# A nanobody against a basic, helical face of a DUF305 protein

Lysine and arginine pose a double problem for a binder: their charged tips need water or polar partners, while their long stems can pack like hydrocarbon. The site considered here, on a DUF305 domain-containing protein from Acinetobacter, mixes such residues with aromatic and aliphatic ones on a mostly helical surface. All structures and binding effects described are predictions, however plausible, and none has been measured.

Target: MSEQQSATTSNSNDSSEFYSLSTRAYMELTSRMHADMQINYTGNADIDFMRGMIPHHQVVVDMAKVALKYGYDPEVRMLAKNMILAQDIDIKVINAWLKRHFL

Starting nanobody: QVQLQESGGGLVQAGGSLRLSCAASGSIIRFISVDWDRQAPGKQRELVATILRSGSTGYADSVKGRFTISRDNAKNTVYLQMNSLKPEDTAVYYCNAIEFDSGDDLIIYWGQGTQVTVSS

Here is the predicted structure of the unmutated complex.
């Protein structure tokens, strides 16, 4: 009874108070990912790949940050740290290529 | 720029205890986490203990029940109490701290490491 009154908000409108902070963070991130992945394709496979990989890599980084903020499992934390470092390298390569091609 | 300095390592016999310290040059309450990692010769670095800002802790299976991570915010220091030490605990132990800045960028601060050697 009291849990229903105090905890419930509409899931269609907001984060639910039933979810942990990390779950809400992952859900919010997933929603933004769908929007950010809506790029205008040019018909050039190289351009479309390089442009599409930026938001993909950013999602990986953001998920890893959530894991590091709320998670305490040693193996998961080590993986998350390594993933952030790896994505930074790829993002730099992608941005340099786009800059050279005036994109 | 925060600096981290580990201390408390040394040579100890199997079954013995050591307490490692990770002293920060600034306040530790802003860190979202502090981790203790270790690396033995020829092995990959592994995270063995973590403490979150919330106080939640996590341990590798290999050290559960023997190691305890704790912190003292007034001294800006995080500790790793290591009991019932085994030769396989021999490694360089590193502390590292994580914070997010105002732009949501992740900053990791690393210590230089302290050697722990457990003789049989």
């Amino acid at each position: 009874m009291s849990e229903q009154q105090s905890a419930t908000t509409s899931n269609s409108n907001d984060s639910s108070e039933f979810y942990s902070l990390s779950t809400r963070a992952y859900m919010e991130l997933t929603s933004r990912m769908h929007a950010d992945m809506q790029i205008n394709y040019t018909g050039n496979a190289d351009i479309d790949f390089m442009r599409g990989m930026i938001p993909h890599h950013q999602v990986v980084v953001d998920m890893a940050k959530v894991a590091l903020k709320y998670g305490y499992d040693p193996e998961v934390r080590m993986l998350a740290k390594n993933m952030i470092l790896a994505q930074d390298i790829d993002i730099k390569v992608i941005n340099a290529w786009l800059k050279r091609h005036f994109l | 720029q925060v600096q981290l300095q580990e201390s408390g390592g040394g040579l100890v016999q199997a079954g013995g205890s050591l307490r490692l310290s990770c002293a920060a040059s600034g306040s530790i309450i802003r860190f979202i986490s502090v981790d203790w990692d270790r690396q033995a010769p020829g092995k990959q670095r592994e995270l063995v203990a973590t403490i979150l800002r919330s106080g939640s802790t996590g341990y590798a299976d290999s050290v559960k029940g023997r190691f305890t991570i704790s912190r003292d915010n007034a001294k800006n220091t995080v500790y790793l109490q290591m009991n019932s030490l085994k030769p396989e605990d021999t490694a360089v132990y590193y502390c590292n701290a994580i914070e997010f800045d105002s732009g949501d960028d992740l900053i990791i601060y690393w210590g230089q490491g302290t050697q722990v050697t457990v003789s049989s």

Numbering runs sequentially along each chain, without an antibody scheme. Every substitution is in the binder, and each variant is compared with the parent sequence, the best design up to that point.

At the outset, binder D35 forms salt bridges with target R77 and K81, and binder N96 hydrogen-bonds to K81. Framework L47 lies against target P74, R77 and M78.

## CDR3 and the flank of CDR2

F100W enlarges a CDR3 ring that rests on target K65 and K69. The variant is predicted to bind worse and is dropped. No reliable pose emerges, though the indole may be too bulky here.

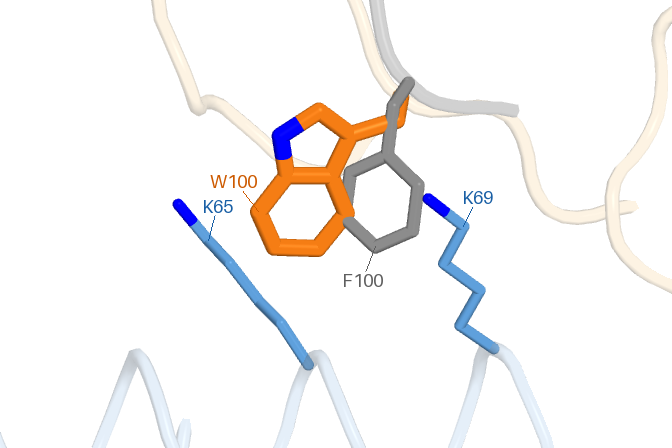
F100W, overlaid on the earlier design's pose, beside target K65 and K69, with the old side chain gray, the new one orange and the target's residues blue. These views use one predicted model apiece and draw its polar contacts as dashes; the text follows the consensus of the predictions, so the two can differ.

T57K alters a CDR2 residue that only grazes target Y72. Predicted binding is about the same, and the parent stands. The lysine is equally peripheral, although binder L106 loses contact with target K65.

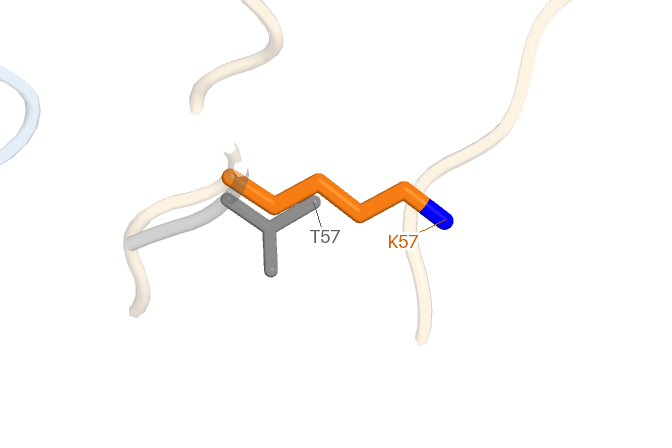
T57K, with no target residue near enough to draw.

In G58S+Y59D, the original glycine brushes target Y72 and P74, and the tyrosine brushes P74. The pair comes out level and is not kept. Its pose is too uncertain to interpret.

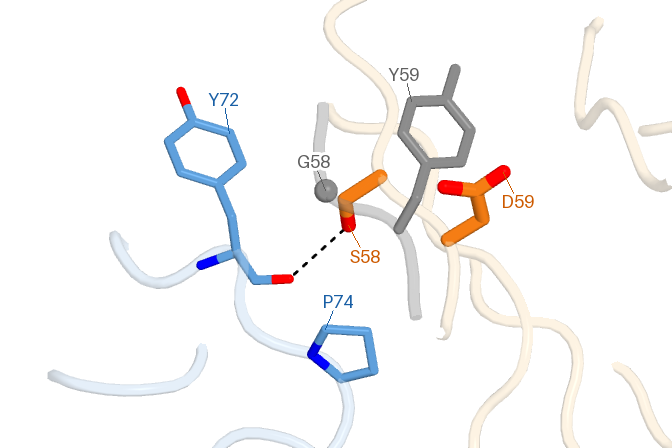
G58S+Y59D with target Y72 and P74.

## Around target K65, K69 and Y72

I32T+T57K combines a CDR1 substitution, where isoleucine lies against target K69, with the one at the edge of Y72. It is a better predicted binder and becomes the parent sequence. T32 keeps the K69 contact, K57 stays marginal, and L106 again leaves K65. Since T57K alone is neutral, I32T probably supplies the gain, perhaps because a smaller, polar group suits a charged neighbor.

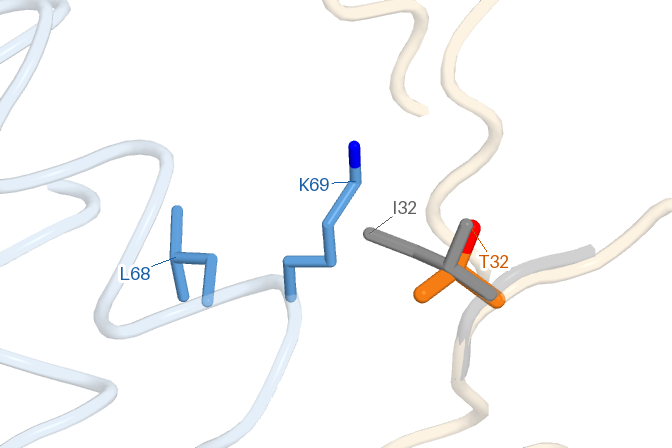
I32T with target L68 and K69.

Y59W+L106F enlarges a residue skimming target P74 and another now touching target I84. The prediction hardly moves, so the parent remains. W59 stays peripheral, and F106 reaches K65 as well as I84 without evident benefit.

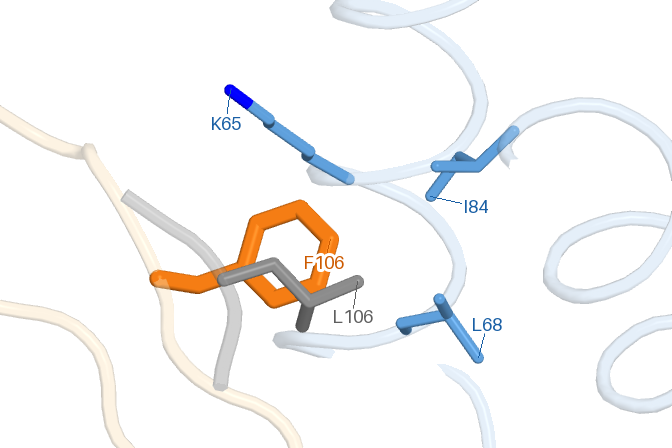
L106F with target K65, L68 and I84.

F100I replaces the ring on target K65 and K69 with a branched aliphatic group. Predicted binding holds steady, and the variant is set aside. I100 retains only K65, while binder R45 gains target M78 and L106 regains K65. Aromaticity appears dispensable at position 100.

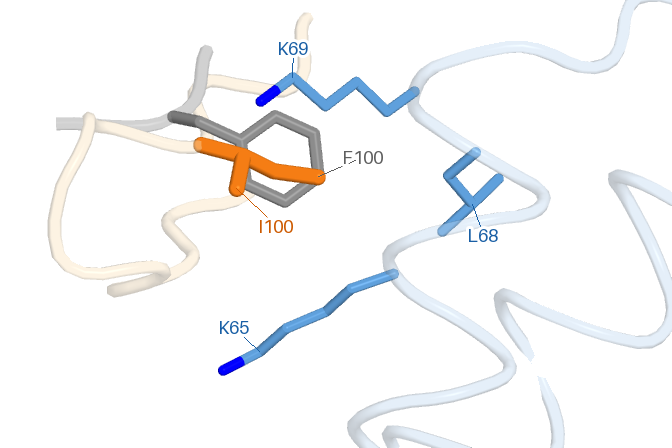
F100I with target K65, L68 and K69.

S56I changes a serine lying against target Y72. It ties with the parent in the prediction and is not adopted. Isoleucine also meets Y72, but binder L52 loses target Y70, which may offset any benefit.

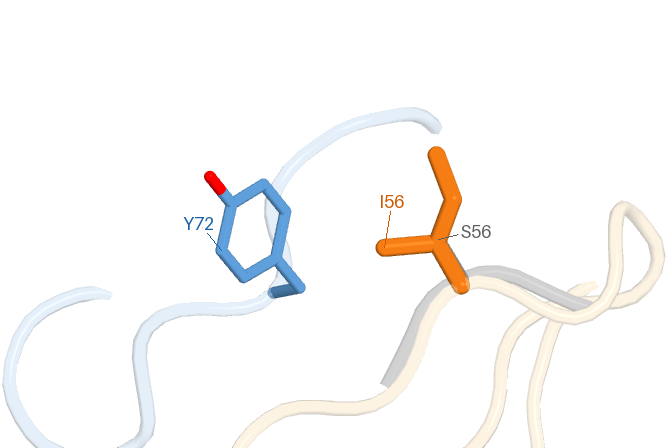
S56I with target Y72.

T50Q+F100Q alters the threonine that contacts target Y72 and hydrogen-bonds to R77, along with the ring on K65 and K69. This variant is predicted to bind far worse and is discarded. No dependable pose is found. Glutamine might disturb the fit at R77 or provide too little nonpolar surface at position 100, but the effects cannot be separated.

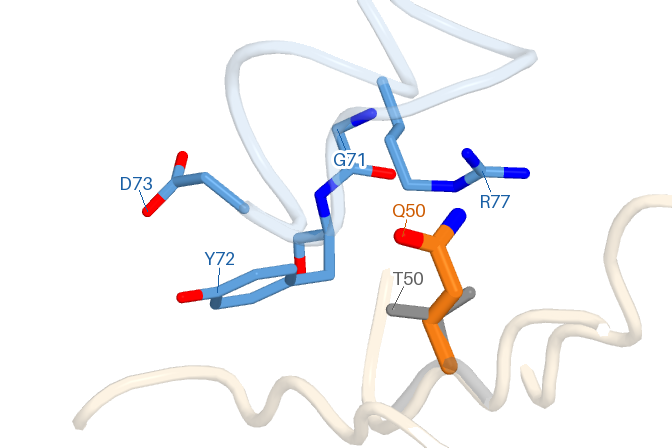
T50Q, overlaid on the earlier design's pose, with target G71, Y72, D73 and R77.

F100W is now tested on the current parent, whose phenylalanine still covers target K65 and K69. Once more it comes out behind in the prediction and is dropped. The pose is again unresolved, but tolerance of isoleucine points to a limit on size.

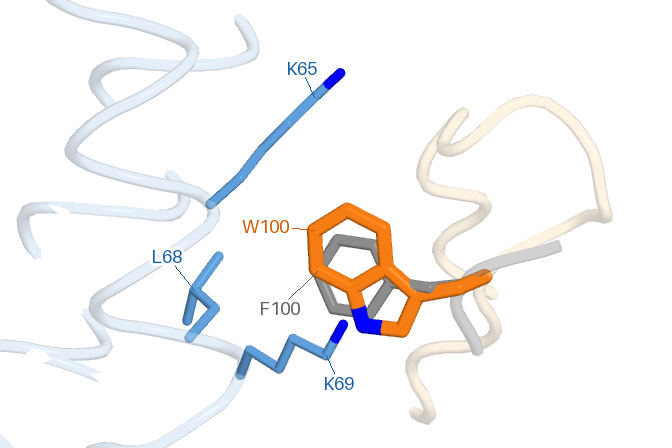
F100W with target K65, L68 and K69.

## Along CDR3 and beside target P74

D104W replaces a CDR3 aspartate whose contact is a backbone hydrogen bond to target K65. The variant is predicted to bind better and becomes the parent. W104 keeps that bond and spreads over target A25, K65, V66 and K69. It also reaches M1 and S2, hydrogen-bonding to the S2 backbone. The likely gain is burial of nonpolar surface, lysine stems included, that the aspartate leaves unused.

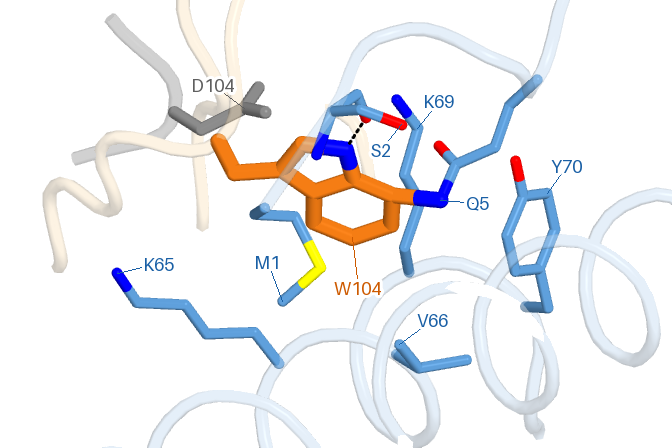
D104W with target M1, S2, Q5, K65, V66, K69 and Y70.

G58S, this time alone, adds a side chain where glycine skirts target Y72 and P74. The result is a poorer predicted binder and is not kept. S58 touches Y72 and hydrogen-bonds to its backbone, and binder W110 gains target L85. However, T50 loses Y72 and its hydrogen bond to R77, and T32 loses K69. The new bond seems to displace existing contacts, a cost that may depend on context, since G58S+Y59D is neutral on the starting sequence.

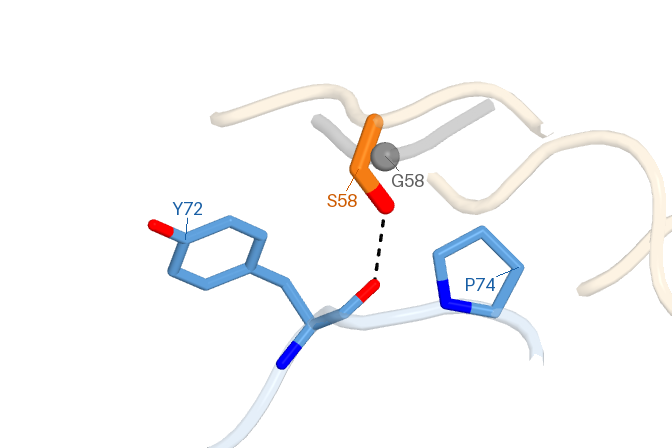
G58S with target Y72 and P74.

F100I+I108W changes the ring on target K65 and K69 together with an isoleucine lacking any stable target contact. The pair comes out ahead in the prediction and is carried forward. I100 touches both lysines, while W108 lies across target K81, I84 and L85. Because F100I is neutral on an earlier parent, this new packing is the likelier cause, though I108W is never tested alone.

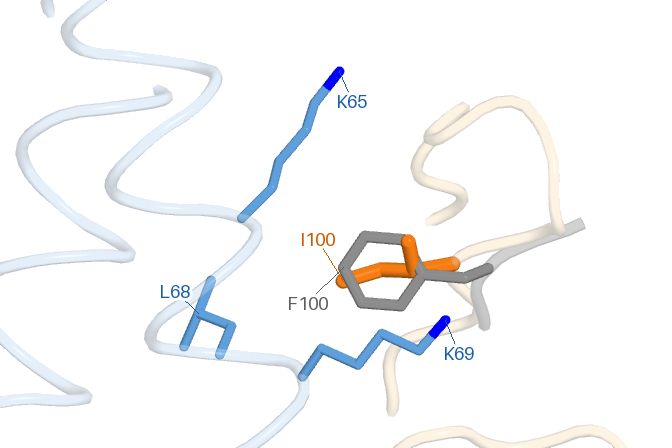
F100I with target K65, L68 and K69.

## CDR1 and CDR2 at target Y72 and R77

S56N revisits the serine against target Y72. Predicted binding is essentially unchanged, and the parent stays. Asparagine makes the same contact, consistent with a permissive position.

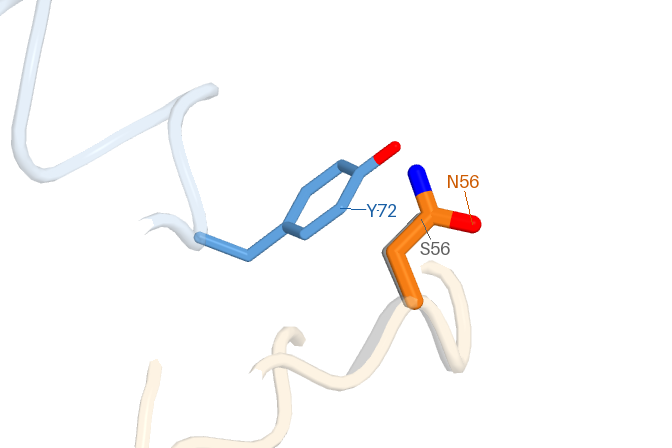
S56N with target Y72.

S33T+G58T+Y59G alters a serine hydrogen-bonded to target R77 and the two residues at the margin of Y72 and P74. It falls behind in the prediction and is dropped. T33 keeps the bond and adds packing against R77, and G59 remains marginal. T58 meets Y72, but T50 and S56 lose it. This resembles G58S and suggests crowding at position 58, without isolating it.

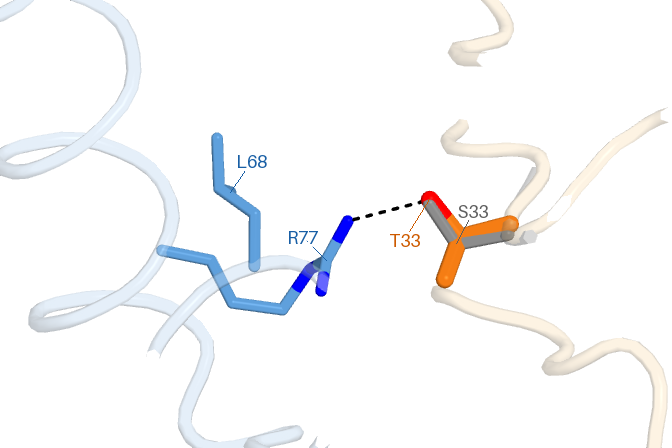
S33T with target L68 and R77.

S33A+S56N+Y59I changes the same R77-bonded serine, the serine on Y72 and the tyrosine skimming P74. This variant is a better predicted binder and takes over as parent. A33 gives up the hydrogen bond and only brushes target L68 and R77, while N56 and I59 touch what their predecessors did. Binder A60 gains P74, and L106 shifts from K65 to I84. S56N alone is neutral, and the contacts do not clearly explain the gain.

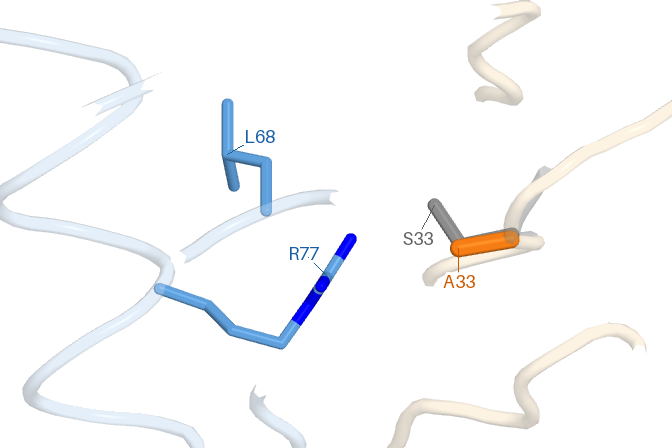
S33A with target L68 and R77.

## The outward side of CDR3

S102E places an acid where serine has no lasting target contact. The prediction is about even, and the parent is retained. Glutamate finds no partner either, presumably remaining in solvent.

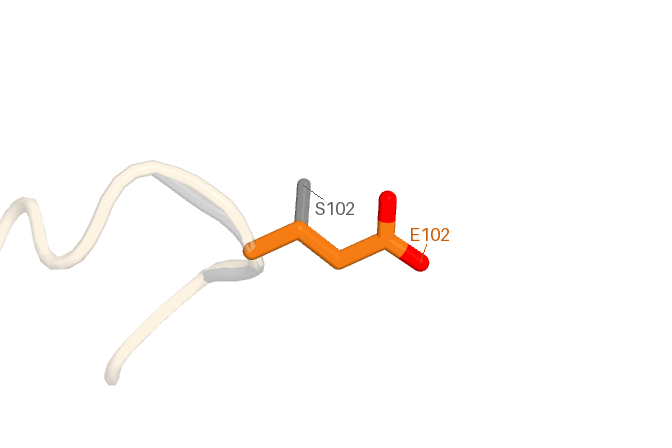
S102E, with no target residue near enough to draw.

G103D does the same at the neighboring glycine, also clear of the target. It is neither a better nor a poorer predicted binder and is not kept. D103 makes no steady contact, and L106 trades target I84 for K65. Negative charge seems to add little without a partner.

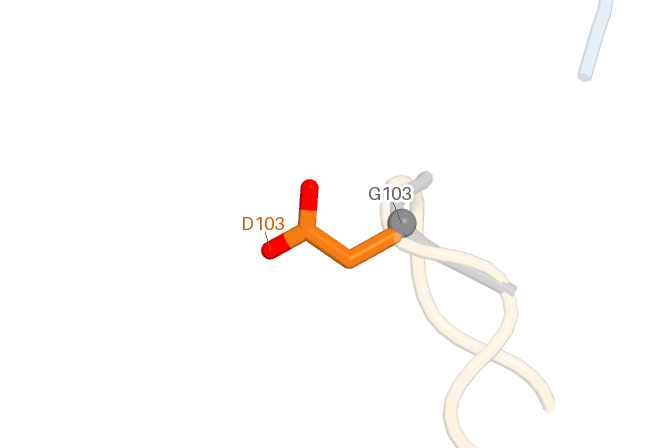
G103D, with no target residue near enough to draw.

## The assembled interface

The best design overall carries I32T+S33A+S56N+T57K+Y59I+F100I+D104W+I108W. It is predicted to bind far better than the starting nanobody, with moderate confidence in the modelled interface.

Final nanobody: QVQLQESGGGLVQAGGSLRLSCAASGSIIRFTAVDWDRQAPGKQRELVATILRSGNKGIADSVKGRFTISRDNAKNTVYLQMNSLKPEDTAVYYCNAIEIDSGWDLIWYWGQGTQVTVSS

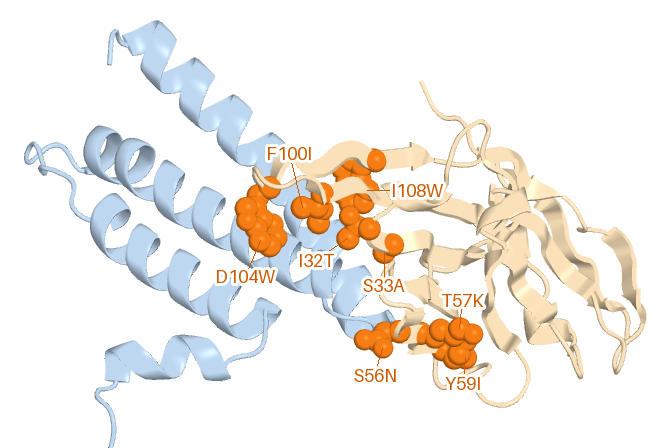
The final complex, with the target pale blue, the binder pale orange and side chains that differ from the start as orange spheres.

The predictions favor a polar center flanked by nonpolar packing. Binder D35 pairs with target R77 and K81, D37 with K81, and T50 and N96 hydrogen-bond to R77 and K81 respectively. Nearby, binder L47 covers target P74 and M78, L52 meets Y70 through Y72, and I98 touches L68. Most of these roles rest on the modelled structure, since only T50 is ever substituted.

The favored additions are tryptophan at 104, over target A25, V66 and the K65 and K69 side chains, and probably tryptophan at 108, over K81 and I84. Position 100 suits isoleucine or phenylalanine, position 32 appears to prefer threonine to isoleucine, and position 33 can do without its hydrogen bond. Positions 56, 57 and 59 look tolerant.

The predictions argue against tryptophan at 100, against glutamine at 50 and 100 together and, less firmly, against replacing G58. Acids at 102 or 103, out of contact with the target's basic residues, bring no predicted gain.